Recognition of a RelE/ParE Family Toxin by a Nanobody

The surface that the nanobody covered lay near the amino terminus of a type II toxin-antitoxin system RelE/ParE family toxin. Two helical stretches and a neighbouring strand presented aliphatic side chains and a tyrosine, interspersed with basic and acidic residues. Every structure and binding outcome described here was estimated by computation, and none was measured.

Toxin sequence: MVRITIVRSLALEIKKKFSKSEANKILDLLYTLEESPSKGKTVGNVGGVIIRELKYKGFRFYFVTDGFVLNCMKEKELIDLLMHFVRMSDKRKQQKVIDEIKEVLRNIGPSGFV

Starting nanobody sequence: QVQLVESGGSLVQPGGSLRLSCAASGRPISHYDVGWFRQAPGKEREFVAAIDAFDGTINYADSAKGRFTLSRDNTKNTVYLQMNSLKPDDTAVYYCAAVYLTWNPRLPEDYDYWGQGTQVTVSS

Here is the predicted structure of the unmutated complex.
Amino acid sequence: MVRITIVRSLALEIKKKFSKSEANKILDLLYTLEESPSKGKTVGNVGGVIIRELKYKGFRFYFVTDGFVLNCMKEKELIDLLMHFVRMSDKRKQQKVIDEIKEVLRNIGPSGFV
Amino acid sequence: QVQLVESGGSLVQPGGSLRLSCAASGRPISHYDVGWFRQAPGKEREFVAAIDAFDGTINYADSAKGRFTLSRDNTKNTVYLQMNSLKPDDTAVYYCAAVYLTWNPRLPEDYDYWGQGTQVTVSS
Repeated sequence: MVRITIVRSLALEIKKKFSKSEANKILDLLYTLEESPSKGKTVGNVGGVIIRELKYKGFRFYFVTDGFVLNCMKEKELIDLLMHFVRMSDKRKQQKVIDEIKEVLRNIGPSGFV
Repeated sequence: QVQLVESGGSLVQPGGSLRLSCAASGRPISHYDVGWFRQAPGKEREFVAAIDAFDGTINYADSAKGRFTLSRDNTKNTVYLQMNSLKPDDTAVYYCAAVYLTWNPRLPEDYDYWGQGTQVTVSS
């Protein structure tokens, strides 16, 4: 059974940007991933870790899994995590990790089409 | 939707201890901010303690600080309120409540789901 963990900074941003009613709908949507963990669009694979995107009214959520816990975050946290992957990678594999991150960033895009 | 059932309320003597349980079903309790409230006859519901779903921060009412301890056991899908040094003023029906995110954990209005309550009576 997959458990959802929502990164604390994402929870705080939801509180800042949305009404209670909208926040409830967002969290309902995110928690559906426990039953349907393949939901959303695959946007890449970095170092063997699959990254998925789910959208709600132009707001984007990113999901990264360790096989037991699905970590839900926004774009900024994802970028920080990906940069951490670069720093943790073997120097000989580092260019591959960078190339995989570039592909993720291309697939995410700057456009917020809904 | 989450359903909440409180248990553990009973009659105790002043200075005694009691452990209340809030068992969740339908959804994991770990998804929710959980609060404990109490209501004495003729009074409004009063905040007791709450735990944040995301960072585990616990807030206590002044009347509960140092005497009550809130904890969460996700494997049993249950939140507990350990109440020590009980006083007659603690006599009330105790309710647990849940919401995905609370803006003010001390306000009953911020909580969406409520249990039926468990009676705590401290006789003097």

Residues are numbered sequentially along each chain, without an antibody numbering scheme, and all substitutions were in the binder. Its CDR1 lay by toxin Asp28, Tyr31 and Glu34, its CDR2 by Ile6, Arg8 and Ala11, and its CDR3 across the stretch from Ile14 to Tyr31. Each mutant was built on and compared with the working design, the best obtained up to that point.

The substitutions p.Arg27Lys + p.His31Leu + p.Phe54Tyr + p.Asp110Tyr yielded a binder predicted to grip far less firmly than the starting design. Binder Arg27 had paired with toxin Asp28, His31 had hydrogen-bonded to toxin Glu34, Phe54 had rested on toxin Ile6 and Ala11, and Asp110 had made a backbone hydrogen bond with toxin Lys20. Leucine could not have kept the Glu34 bond, but the mutant had no reliable placement and no single cause could be assigned.

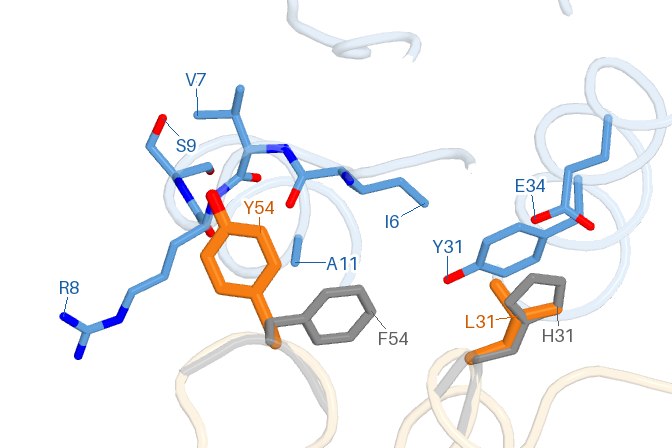
Substitutions p.Phe54Tyr and p.His31Leu are overlaid on the earlier pose near toxin Ile6, Ala11, Tyr31 and Glu34, with old side chains gray, new ones orange and toxin residues blue. Each close-up shows one of several predicted models, with close polar atoms joined by dashes; some don't hold up in repeat predictions, and the text doesn't count them.

With p.Phe54Tyr + p.Asp55Pro + p.Glu109Asp + p.Asp112Glu, predicted binding weakened greatly. Binder Asp55 and Asp112 had formed salt bridges with toxin Arg8 and Lys20, respectively, while Glu109 only grazed Lys20. Proline removed one charge and may have strained CDR2, although no dependable complex emerged to show this.

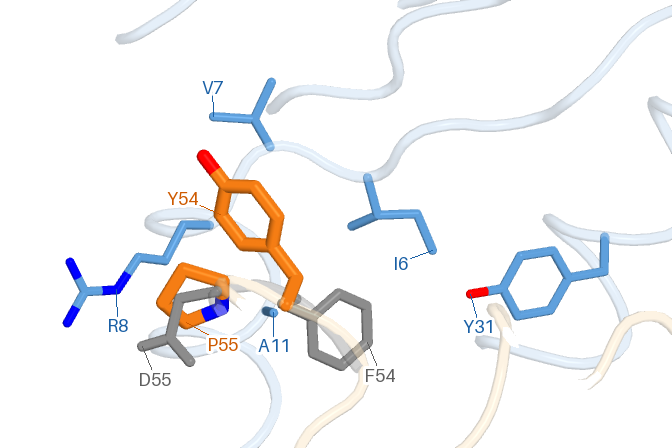
Substitutions p.Phe54Tyr and p.Asp55Pro are overlaid on the earlier pose near toxin Ile6, Arg8 and Ala11.

With p.Arg27Ala + p.His31Met + p.Leu101Phe + p.Asp110Gln installed, the binder was predicted to be far inferior. Both CDR1 side chains that had bonded to toxin acids were gone, and binder Leu101, which had lain against toxin Ile14, Lys15 and Leu27, was enlarged. The binding geometry was uncertain, and the four effects could not be separated.

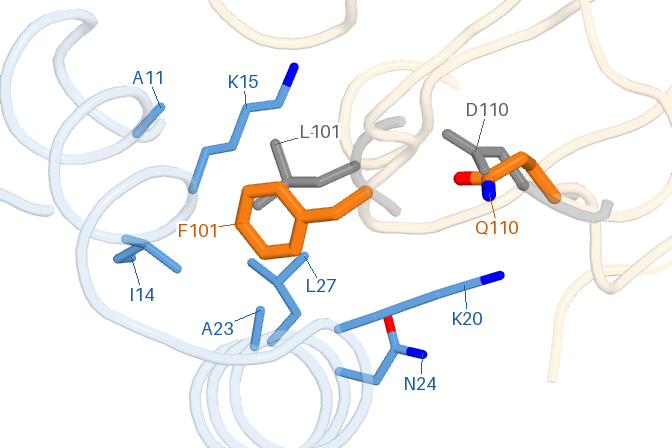
Substitutions p.Leu101Phe and p.Asp110Gln are shown with toxin Ile14, Lys15, Lys20 and Leu27.

The substitution p.Tyr111Asp gave a binder expected to hold the toxin less firmly. Binder Tyr111, in CDR3, had only brushed toxin Lys20. An acid near that lysine might have seemed complementary, yet the mutant could not be positioned with confidence.

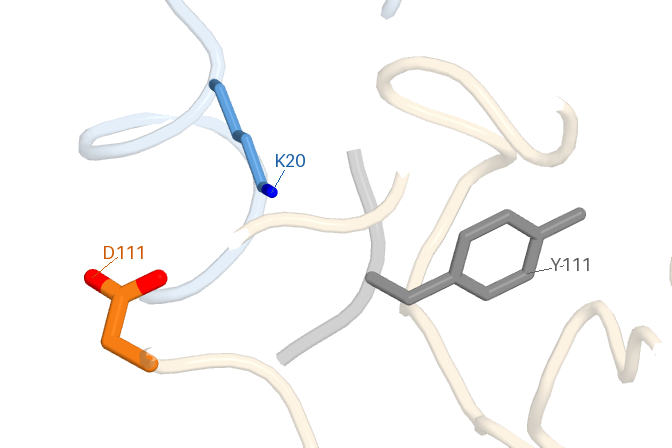
Substitution p.Tyr111Asp is overlaid on the earlier pose beside toxin Lys20.

With p.Tyr111Val, computed binding fell sharply, again without a credible bound arrangement. So marginal a contact could hardly explain either loss. Since both a charged and an aliphatic replacement fared poorly, the aromatic ring may have supported the conformation of CDR3.

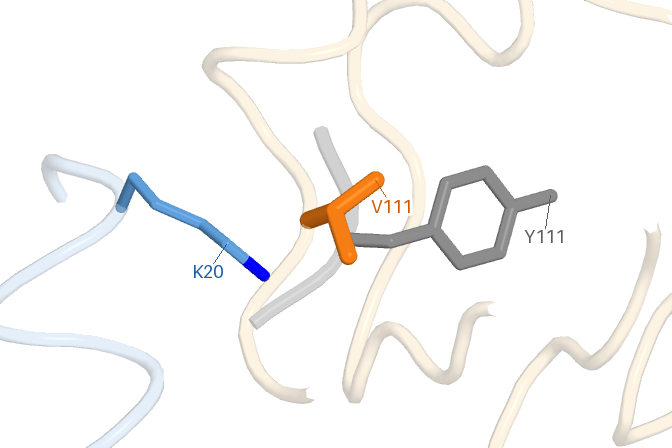
Substitution p.Tyr111Val is shown beside toxin Lys20.

Carrying p.Val99Ala, the binder was predicted to be superior, and it became the working design. Position 99, near the start of CDR3, scarcely reached toxin Lys20 with either side chain, but binder Leu101 gained a backbone hydrogen bond to that lysine. Removing the branched side chain may have let the loop settle more favorably.

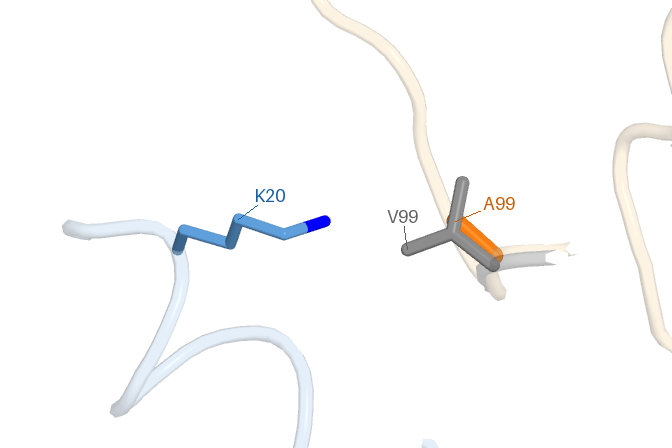
Substitution p.Val99Ala is shown beside toxin Lys20.

The combination p.Asp55Trp + p.Leu101Phe + p.Arg106Gly + p.Tyr111Trp yielded a firmer predicted grip, and all four were carried forward. Binder Trp55 gave up the salt bridge to toxin Arg8 but spread across Arg8, Ala11, Leu12 and Lys15. Binder Phe101 reached toxin Ala11, Ile14, Lys15, Ala23 and Leu27, where leucine had by then packed only against Lys15. Binder positions 106 and 111 made no lasting contact.

Nearby, binder Phe54 gained a backbone hydrogen bond to toxin Arg8 and binder Asp110 a salt bridge to Lys20, while binder Arg27 parted from toxin Asp28. The rings plausibly helped by covering nonpolar surface, including the hydrocarbon stems of arginine and lysine, though no substitution could be credited alone. Phe101 had also appeared in a poorly performing mutant, so its company evidently mattered.

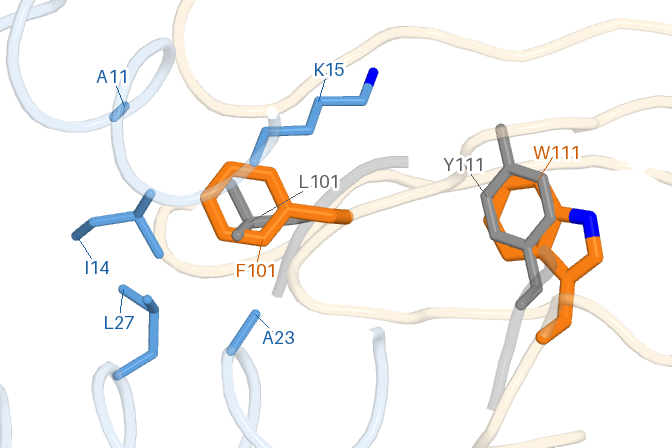
Substitutions p.Leu101Phe and p.Tyr111Trp are shown with toxin Ala11, Ile14, Lys15, Ala23 and Leu27.

With p.His31Arg + p.Trp55Asp + p.Tyr100Arg + p.Phe101Ile, modelled binding weakened markedly. Binder Arg31, Asp55 and Arg100 formed salt bridges with toxin Glu34, Arg8 and Asp28, respectively. However, the packing of binder Tyr100 on toxin Asn24, Leu27, Asp28 and Tyr31 vanished, Asp55 covered only Arg8, and Ile101 packed only against Lys15 and Leu27. Exposed ion pairs, which compete with water, apparently could not repay the lost aromatic surface.

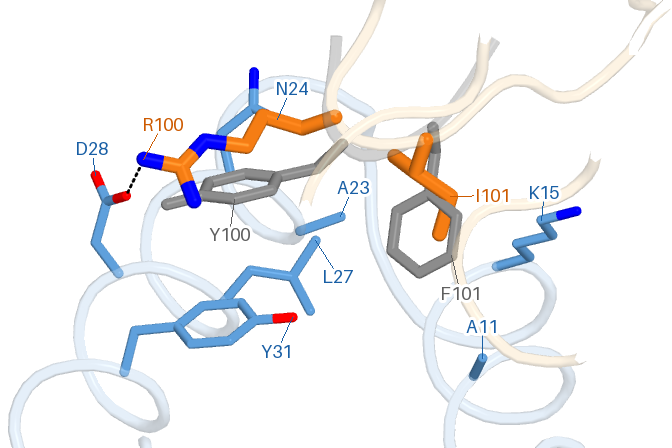
Substitutions p.Phe101Ile and p.Tyr100Arg are shown with toxin Lys15, Asn24, Leu27, Asp28 and Tyr31.

With p.Phe101Tyr installed, the binder was predicted to be much poorer, and no trustworthy pose was found. The phenyl ring had occupied a largely nonpolar site between the toxin helices. The added hydroxyl may have lacked room there, or been buried without a hydrogen-bonding partner.

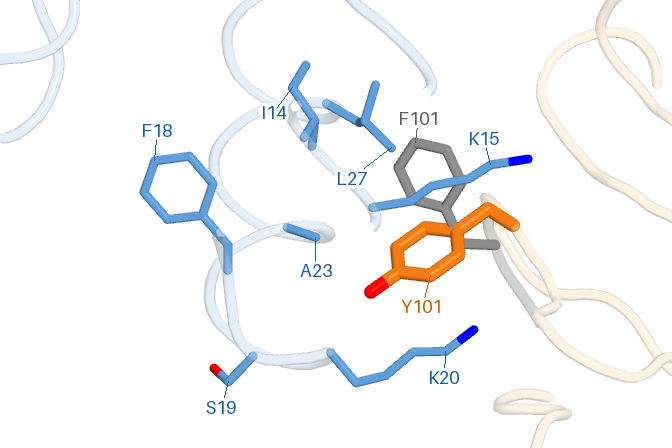
Substitution p.Phe101Tyr is shown with toxin Ile14, Lys15, Phe18, Ala23 and Leu27.

The set p.Phe54Tyr + p.Tyr100Asn + p.Phe101Lys + p.Asp112Ser produced a far looser predicted grip and no convincing complex. It removed two CDR3 rings, put a charge at the nonpolar site, and deleted the carboxylate that had engaged toxin Lys20 and Asn24. Every mutant containing binder Tyr54 had fared badly, but that substitution was never tested alone.

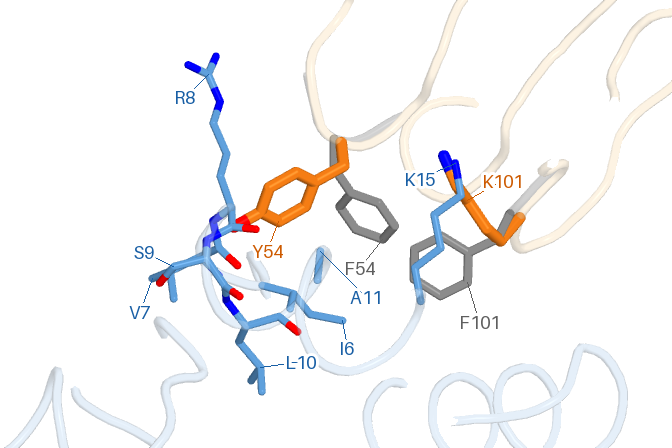
Substitutions p.Phe54Tyr and p.Phe101Lys are overlaid on the earlier pose near toxin Ile6, Arg8, Ala11 and Lys15.

With p.Tyr100Arg alone, predicted binding declined steeply. The arginine still lay against toxin Asn24, Leu27 and Tyr31, and a salt bridge to Asp28 replaced the tyrosine's hydrogen bond and packing there. Similar neighbours thus did not ensure a similar fit; a broad, rigid ring probably matched this helical face better than a flexible, charged chain.

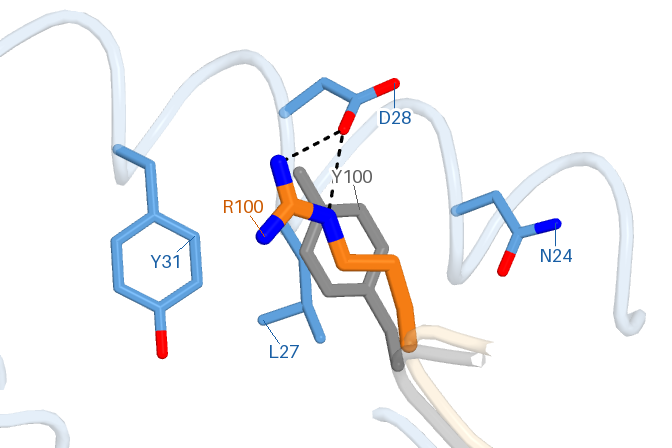
Substitution p.Tyr100Arg is shown with toxin Asn24, Leu27, Asp28 and Tyr31.

Bearing p.Arg27Lys + p.Ser30Arg + p.Phe54Leu + p.Tyr100His, the binder was computed to be greatly inferior. Binder Arg30 gained a salt bridge to toxin Glu34, but Lys27 lost the one that Arg27 had by then formed with toxin Glu35. Binder His100 preserved most of the tyrosine's contacts, including the hydrogen bond to toxin Asp28. In CDR2, Leu54 kept only toxin Ile6, and Trp55 withdrew from toxin Leu12 and Lys15, suggesting that looser packing by this loop contributed.

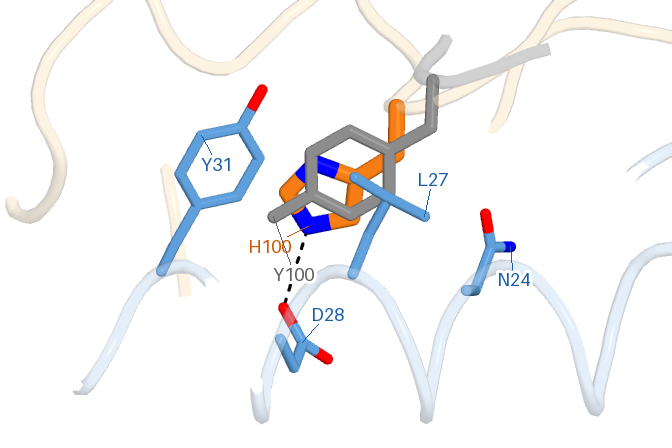
Substitution p.Tyr100His is shown with toxin Asn24, Leu27, Asp28 and Tyr31.

The substitution p.Asp112Trp yielded a binder predicted to grip much less firmly. The indole lay against toxin Lys20, Ser21 and Asn24, but forfeited the aspartate's salt bridge to Lys20 and hydrogen bond to Asn24. Binder Phe101 and Asp110 also lost their backbone bonds to Lys20. At this polar site, bulk appeared to disrupt a network that the small acid had supported.

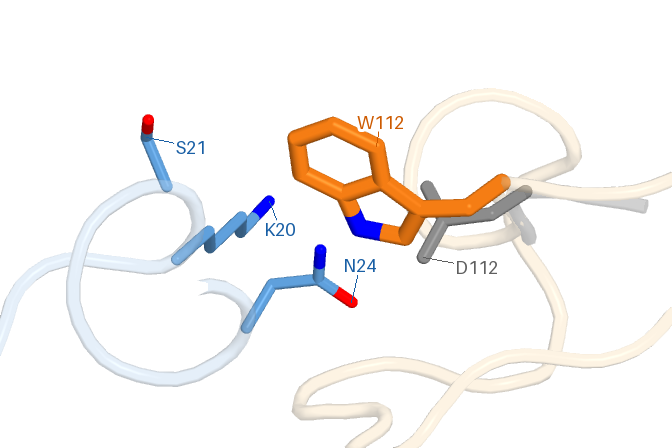
Substitution p.Asp112Trp is shown with toxin Lys20, Ser21 and Asn24.

With p.Ala99Thr, modelled binding weakened. The threonine gained a hydrogen bond to toxin Lys20, while binder Asp110 lost its salt bridge to the same residue. Threonine is branched like the original valine, and the advantage of alanine over both suggested that smallness mattered more here than an extra polar group.

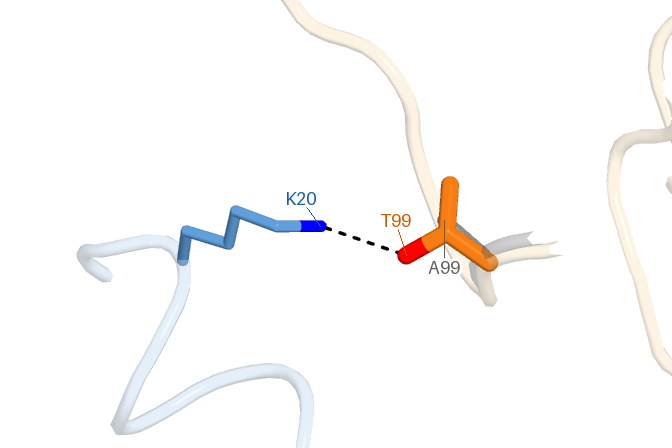
Substitution p.Ala99Thr is shown beside toxin Lys20.

With p.Asp33Ser installed, the binder was predicted to be superior and became the working design. Neither side chain at this CDR1 position had a steady partner on the toxin. Binder Phe54 gained contact with toxin Leu27 and binder Asp110 lost its salt bridge to Lys20, but both shifts had also occurred in weaker mutants. The contacts therefore left the improvement unexplained.

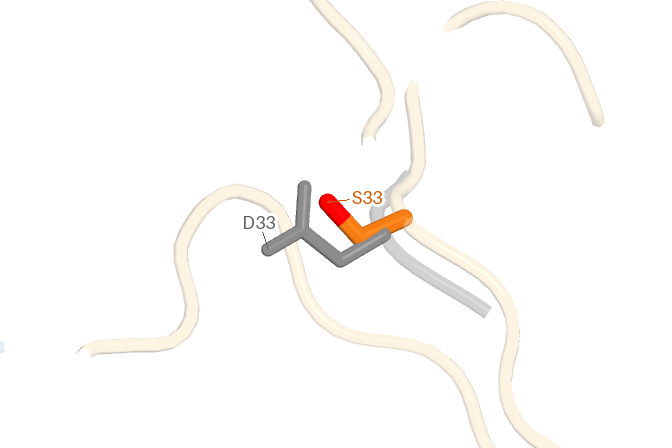
Substitution p.Asp33Ser is shown, with no toxin residue close enough to be drawn.

The substitution p.Phe101Thr gave a far weaker predicted hold. Threonine hydrogen-bonded to toxin Lys15 and kept the backbone bond to Lys20, but abandoned Ala11, Ile14, Ala23 and Leu27. Binder Trp55 also lost toxin Ala11, and binder Pro28 lost toxin Arg3. Although the Asp110 salt bridge returned, the polar gains seemingly could not offset an underfilled nonpolar site.

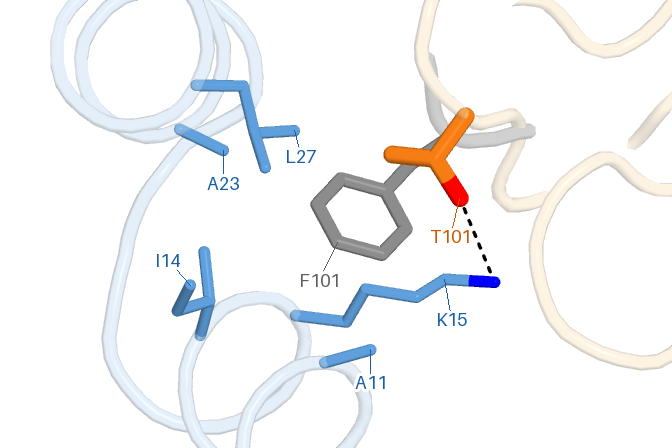
Substitution p.Phe101Thr is shown with toxin Ala11, Ile14, Lys15, Ala23 and Leu27.

The best design overall carried p.Asp33Ser + p.Asp55Trp + p.Val99Ala + p.Leu101Phe + p.Arg106Gly + p.Tyr111Trp. It had a confidently modelled interface and was predicted to bind far better than the starting nanobody.

Final nanobody sequence: QVQLVESGGSLVQPGGSLRLSCAASGRPISHYSVGWFRQAPGKEREFVAAIDAFWGTINYADSAKGRFTLSRDNTKNTVYLQMNSLKPDDTAVYYCAAAYFTWNPGLPEDWDYWGQGTQVTVSS

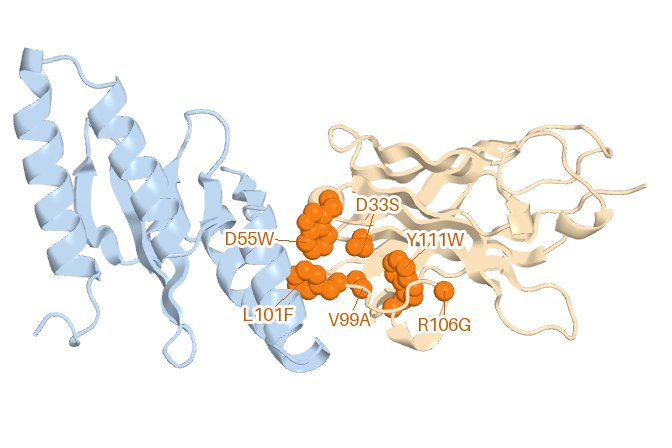
The whole final complex is shown with the toxin pale blue, the binder pale orange and the side chains that differ from the start as orange spheres.

For this toxin, the predictions favored an aromatic core on the binder. Phe101 filled the site bounded by toxin Ala11, Ile14, Lys15, Ala23 and Leu27, and Tyr100 covered the adjoining helix while bonding to toxin Asp28. Binder Phe54 and Trp55 extended the cover over toxin Ile6, Arg8, Ala11 and Leu12, though neither was varied alone. Around this core, binder Asp112 supplied a small acid for toxin Lys20 and Asn24, His31 met toxin Tyr31 and Glu34, and Thr102 and Trp103 held toxin Lys15.

Among binder positions with little direct contact, the predictions favored alanine at 99, serine at 33 and an aromatic ring at 111. They disfavored a hydroxyl or a small polar side chain at 101, branching at 99, a bulky ring at 112, and the exchange of aromatic packing for salt bridges, notably at 100.